# Designing a nanobody around an aspartate of a DUF2442 protein

An aspartate in a target loop meets arginine side chains, a serine and the backbone of the starting nanobody. The target is a DUF2442 domain-containing protein from Candidatus Aeolococcus gillhamiae. However plausible, the structures and binding effects described here are computed, not measured.

Target sequence: MWGYRMVDMEHVQVTAVHVLGHLRVRLMFSDGLIRDLDLGPLLDAAPAFARHRRDPTFFSRVRCQDGTIAWPDNTSLDSFVLHGGADPAAAPPPRLIGEHRPPVEVTG

Starting nanobody: DVQLQASGGGSVQAGGSLRLSCVASQNLSSFYRVGWYRQVPGSQRERVALIRGGNKYYAGSVEGRFTISRDNAKNSIYLQMNNLKPEDSAVYYCRASLFIVYWGQGTQVTVSS

Predicted starting complex, target first:
């Protein structure tokens, strides 16, 4: 008799997004990582994202959706690419501006 | 671009089984990540099952009851759902990605007690 497979907690999800400037975001991930990214290189390679590149107001409407980021037109980017995991690269990666973890809160 | 067509939903009593299928219009093998998500009205979609490379991952609420598989030769992703519970009732969506995310249109699963 084999046991049930344990829940895999290695799923990476975006838990917060903040727009830092045009094509620039701060992302918080479910594993505690924070990444500041310039999405310009990634979005420049994709015709479906032309509006996002030319219209800062539309770009700023990005939100967390379905464990990653998405825009009102249902365009979306894969959270593993945004996290910088060891995935096959078929497109230019986003440019990393900064990366850090928030301090650990001590609880009594 | 890529289109995903989900099917296999339906109504079933608690304890029953369903098998969902998702057919991609193009080479499924080019997608490093494929998965199934589900959504109830008023909530965001939640990940149910994922194949990432060669590894399978499941939400805790479905572990041991659901099995994801992919058949690249048939451009298909499957979700076998066993021992269904009323809380599994949702619209189920398949998803495939390398860096751009593609979604299927969803298929309704309804589990009655």
């Amino acid at each position: 008799m084999w046991g049930y497979r344990m829940v895999d907690m290695e799923h990476v999800q975006v838990t917060a997004v903040h727009v830092l400037g045009h094509l620039r975001v701060r992302l918080m991930f479910s594993d505690g990582l924070i990444r500041d990214l310039d999405l310009g290189p990634l979005l420049d390679a994709a015709p479906a994202f032309a509006r996002h590149r030319r219209d800062p107001t539309f770009f700023s409407r990005v939100r967390c959706q379905d464990g990653t980021i998405a825009w009102p037109d249902n365009t979306s980017l894969d959270s593993f690419v945004l996290h910088g995991g060891a995935d096959p690269a078929a497109a230019p990666p986003p440019r990393l501006i900064g990366e850090h973890r928030p301090p650990v809160e001590v609880t009594g | 671009d890529v289109q995903l067509q989900a099917s296999g939903g339906g109504s079933v009593q608690a304890g029953g089984s369903l098998r969902l299928s998702c057919v991609a219009s193009q080479n499924l093998s080019s997608f490093y990540r494929v998965g199934w998500y589900r959504q109830v009205p008023g909530s965001q979609r939640e990940r149910v099952a994922l194949i990432r490379g060669g590894n399978k991952y499941y939400a805790g609420s479905v572990e041991g009851r659901f099995t994801i598989s992919r058949d690249n030769a048939k451009n298909s992703i499957y979700l076998q759902m066993n021992n269904l519970k009323p809380e599994d009732s949702a619209v189920y969506y398949c998803r495939a990605s390398l860096f751009i995310v593609y979604w299927g249109q969803g298929t309704q699963v309804t589990v009655s007690s």

Numbering runs sequentially along each chain, and every substitution is in the binder. The aspartate is target D78, and the site around it includes hydrophobic L42, L77, F80 and V81.

## L to I at position 50

L50, in CDR2, has no steady target contact. What does moving its side-chain branch do?

The substitution is predicted to be tolerated. I50 only grazes target E10, probably too lightly to matter, and the starting design remains the current lead.

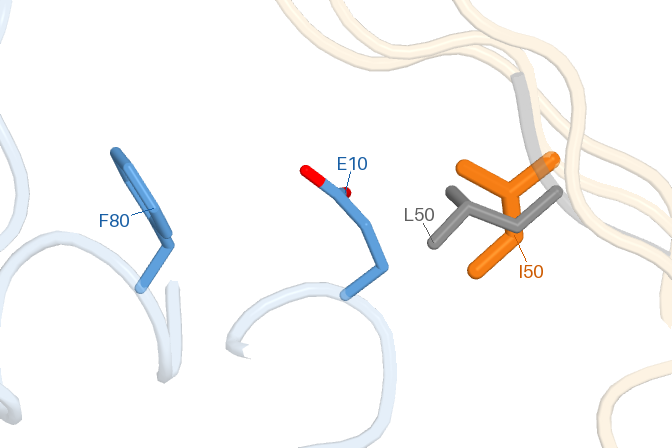
L to I at position 50, with the old side chain gray, the new one orange and target E10 and F80 blue. In every panel, a dashed line is a polar contact in that particular model; only those that persist from model to model count as bonds in the text.

## V to I at position 101

V101, in CDR3, rests against target S76, L77 and D78. How does an extra carbon fare?

Computed binding goes down. The mutant cannot be placed reliably on the target, so crowding is only a guess.

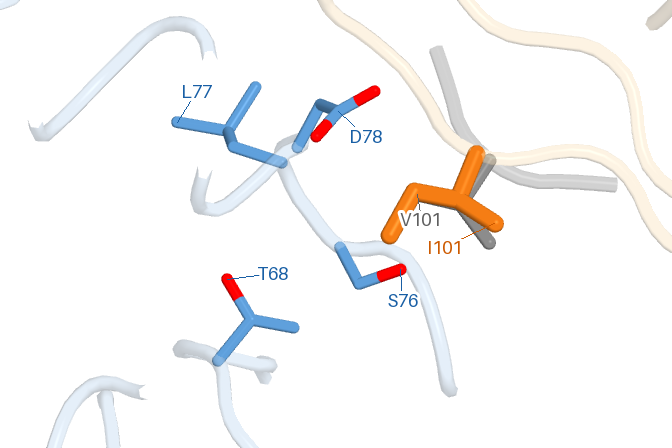
V to I at position 101, with target S76, L77 and D78.

## R to H at position 33 and F to L at position 99

R33, in CDR1, forms a salt bridge with target D78 and touches F80. Binder F99 contacts target L42, V81 and A91, and shares a backbone hydrogen bond with D78. What if both shrink?

The pair is predicted to be damaging. No dependable binding arrangement emerges, and the effects of lost charge and lost bulk cannot be separated.

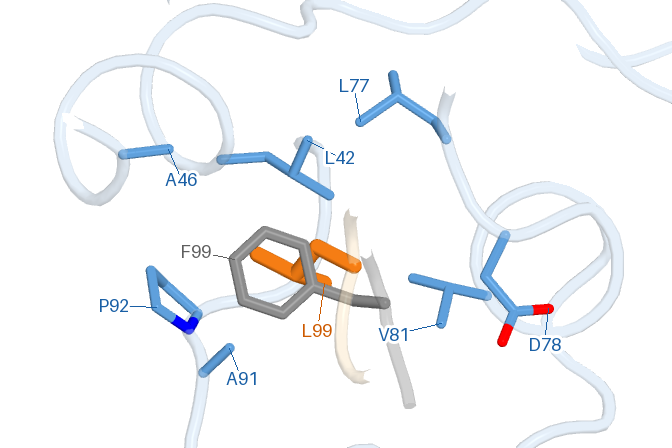
F to L at position 99, with target L42, D78, V81 and A91.

## R to V at position 52 and V to I at position 101

Binder R52 lies against target F80, and binder V101 against target S76 to D78. What follows from changing both?

This mutant is predicted to diminish binding, and its placement is uncertain. Because I101 is unfavorable alone, the role of V52 stays unresolved.

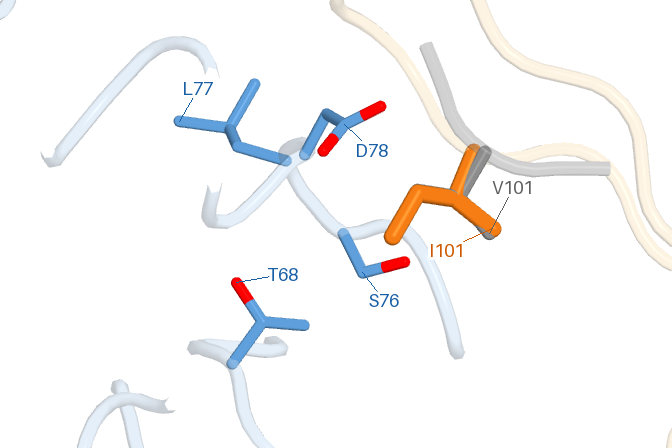
V to I at position 101, with target T68 and S76 to D78.

## Y to F at position 32

Y32, in CDR1, touches target D87 and P88. What happens without its hydroxyl?

Computed binding goes up, and this mutant becomes the current lead. F32 keeps the same neighbors, while binder R47 gains a hydrogen bond to the backbone of target E10. A ring without a polar tip may be easier to bury here.

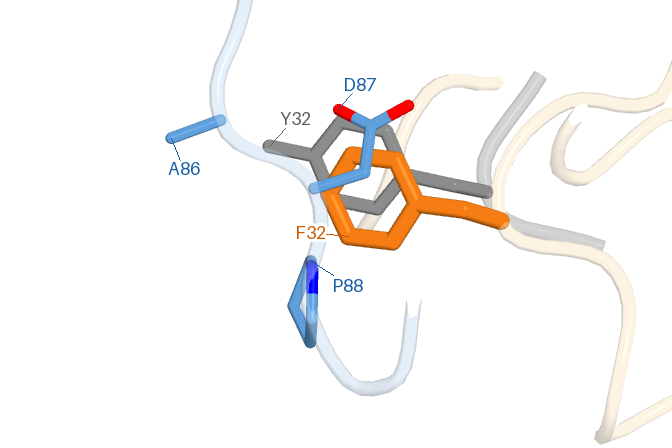
Y to F at position 32, with target A86, D87 and P88.

## G to S at position 54

G54, in CDR2, makes no lasting contact with the target. Does adding a small side chain matter?

Computed binding is essentially unchanged, perhaps because S54 also finds no partner. The current lead keeps glycine.

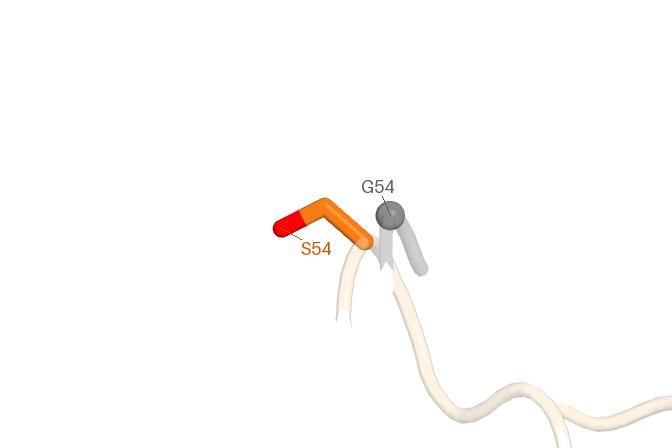
G to S at position 54, with no target residue close enough to draw.

## V to L at position 34

V34, in CDR1, has no regular target partner. How does a longer side chain do?

It is predicted to be damaging. No reliable complex is available to explain why, though leucine might disturb the nanobody's own packing.

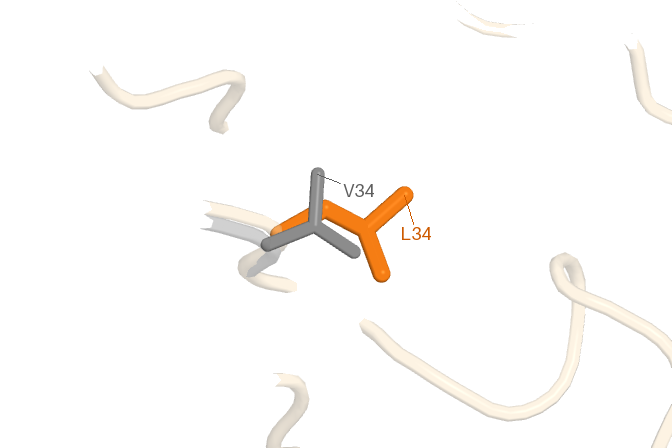
V to L at position 34, with no target residue nearby.

## K to T at position 56

K56, in CDR2, does not consistently touch the target. What does a short, neutral replacement bring?

Computed binding goes down. The mutant's position on the target is uncertain, and the contacts offer no explanation.

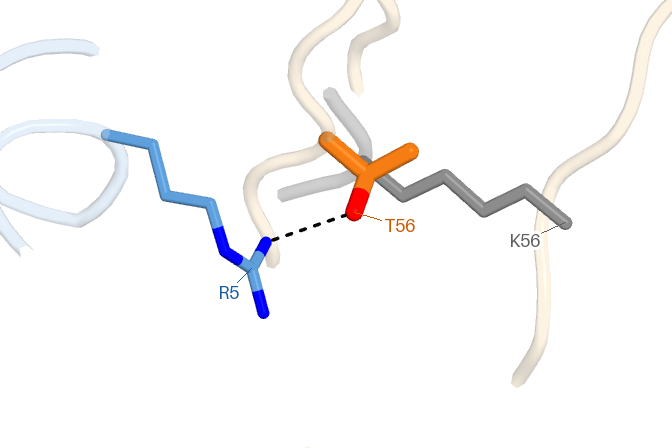
K to T at position 56, with target R5.

## G to S at position 54 and L to T at position 98

In the current lead, G54 lacks a steady partner, while L98 of CDR3 leans on target A89. What do small polar residues at both positions do?

They are predicted to boost binding greatly, and both enter the current lead. S54 still has no steady contact, and T98 merely brushes target D78. Binder F32, however, now reaches target F80 and V81. Binder R47 gains a hydrogen bond to the backbone of target H11, while binder R33 loses a salt bridge to target D87.

Since S54 alone changes little, T98 is the likelier cause, perhaps by letting neighboring loops settle against the target. The two could also cooperate.

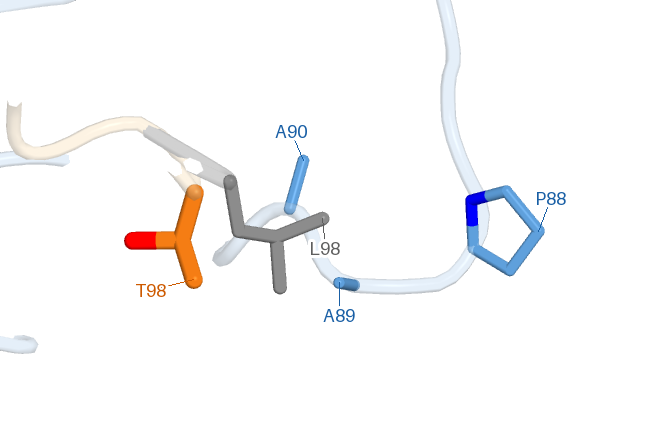
L to T at position 98, with target P88, A89 and A90.

## S to N at position 30

S30, in CDR1, holds no steady target contact. Does an amide change anything?

It is predicted to be tolerated, presumably because N30 is equally unengaged. The current lead retains serine.

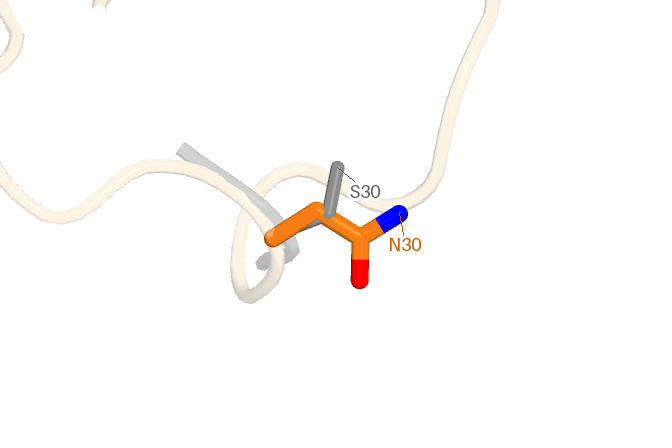
S to N at position 30, with no target residue in range.

## R to E at position 33

Binder R33 now forms salt bridges with target E10 and D78 and lies against F80. What does reversing its charge do?

The reversal is predicted to diminish binding. E33 puts a negative charge near target D78, which probably repels it. The nanobody shifts, and its F32 loses target V81 and D87.

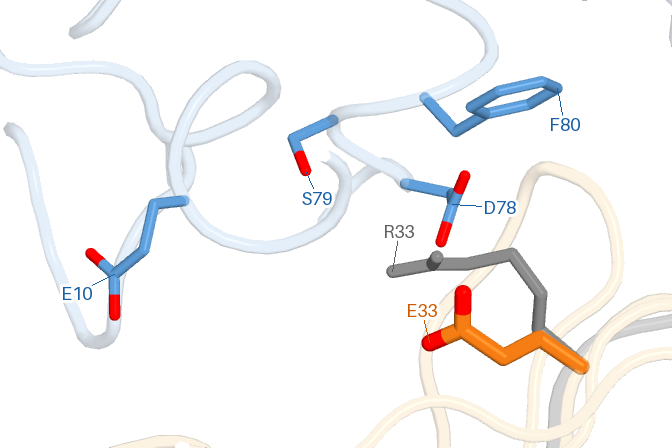
R to E at position 33, with target E10, D78 and F80.

## R to K at position 95 and V to Q at position 101

Binder R95 forms a salt bridge with target D78. Binder V101 rests along target S76 to D78, sharing a backbone hydrogen bond with S76. How do lysine and glutamine compare?

Computed binding goes down sharply. K95 keeps the salt bridge, and Q101 hydrogen-bonds to target S76 but lacks valine's close packing. Binder F32 also loses target F80 and V81. Poorer nonpolar contact may explain the drop, but neither substitution is tested alone.

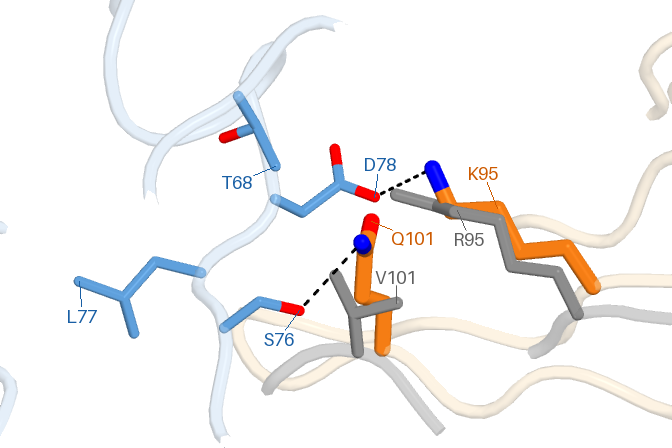
R to K at position 95 and V to Q at position 101, with target S76, L77 and D78.

## F to I at position 99

Binder F99 sits among target L42, A45, A46, L77, V81 and A91, its backbone bonded to that of D78. What if a branched chain replaces the ring?

The substitution is predicted to be severely damaging. I99 keeps the backbone bond and touches target L42, V81 and P94, but loses A45, A46, L77 and A91. Hydrophobicity alone seems insufficient, as the pocket appears to need the ring's size and shape.

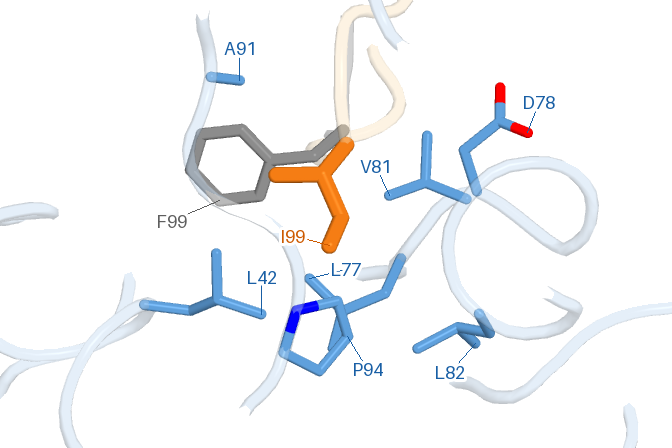
F to I at position 99, with target L42, L77, V81 and P94.

## S to Y at position 30 and R to H at position 33

Binder S30 has no steady partner, whereas R33 engages target E10, D78 and F80. What do rings at both positions do?

They are predicted to diminish binding greatly. Y30 finds no lasting contact. H33 touches target F80 and hydrogen-bonds to D78, but the salt bridges disappear. Histidine is mostly neutral, so lost charge is a plausible cause, although Y30 may contribute.

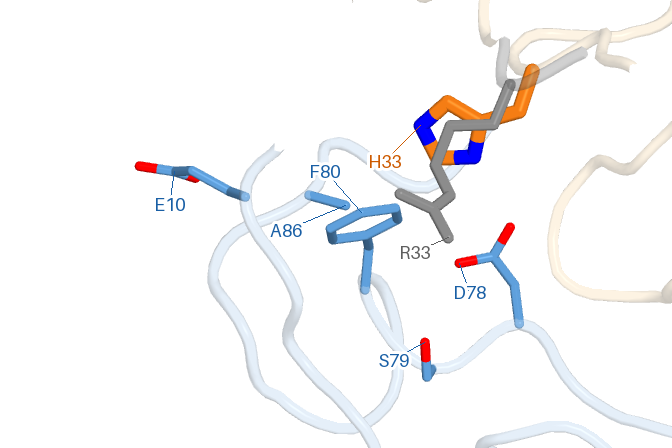
R to H at position 33, with target E10, D78 and F80.

## R to V at position 33

Binder R33 offers charge to target E10 and D78, and a contact surface to F80. How does a purely nonpolar residue fare?

Computed binding goes down steeply. V33 still touches target F80 but cannot form salt bridges, and binder F32 loses target F80 and V81. Every replacement tried here is consistent with a need for arginine's charge and reach.

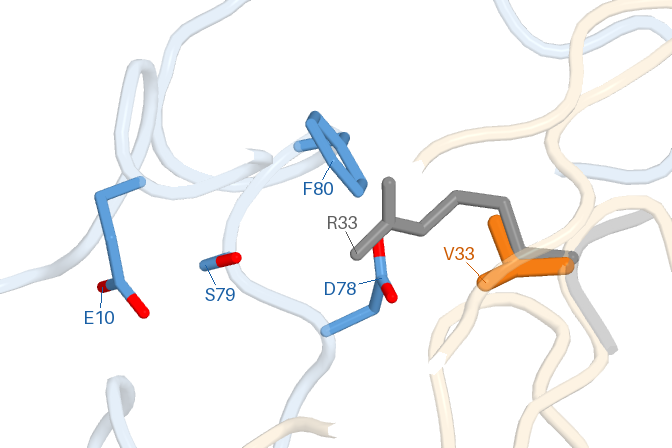
R to V at position 33, with target E10, D78 and F80.

## F to Y at position 32

Binder F32 contacts target F80, V81 and D87. What does restoring the hydroxyl do in this setting?

It is predicted to be damaging. Y32 trades those neighbors for target P88, again suggesting that a polar tip suits this spot poorly.

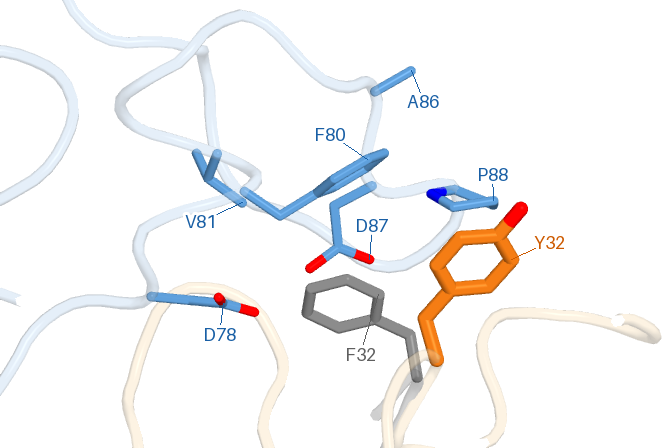
F to Y at position 32, with target F80, V81, D87 and P88.

## The resulting design

The best design carries Y to F at position 32, G to S at position 54 and L to T at position 98. Its predicted binding far exceeds that of the start, with moderate confidence in the modelled interface.

Final nanobody: DVQLQASGGGSVQAGGSLRLSCVASQNLSSFFRVGWYRQVPGSQRERVALIRGSNKYYAGSVEGRFTISRDNAKNSIYLQMNNLKPEDSAVYYCRASTFIVYWGQGTQVTVSS

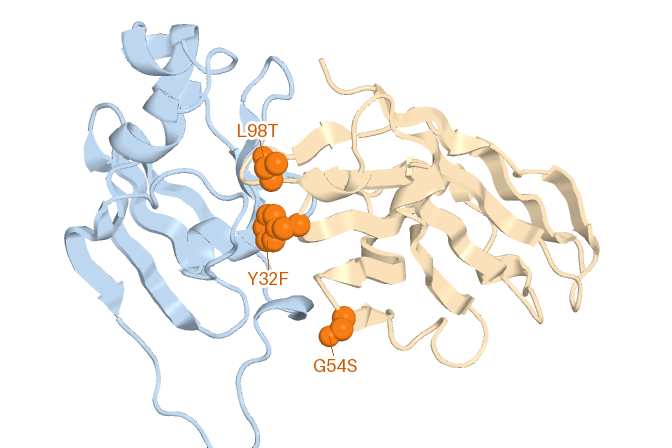
The final complex, with the target pale blue, the binder pale orange and the substituted side chains as orange spheres.

## What this target wants from a binder

The predictions favor positive charge and hydrogen-bond donors around target D78, supplied by binder R33, R95 and S97. Binder R33 and R52 also pair with target E10. In the framework, R45 pairs with target D66 and R47 bonds to the backbone of target E10 and H11, though neither arginine is tested by substitution.

For the nonpolar surface, they favor a large ring at binder position 99, phenylalanine over tyrosine at 32 and compact valine at 101. Threonine at 98, alongside serine at 54, appears to help indirectly.

The predictions argue against removing the charge at binder position 33, shrinking 99 or enlarging 101. Modest substitutions at 30, 50 and 54 are predicted to be tolerated, but binder V34 and K56 warn that a residue without target contacts is not always free to change.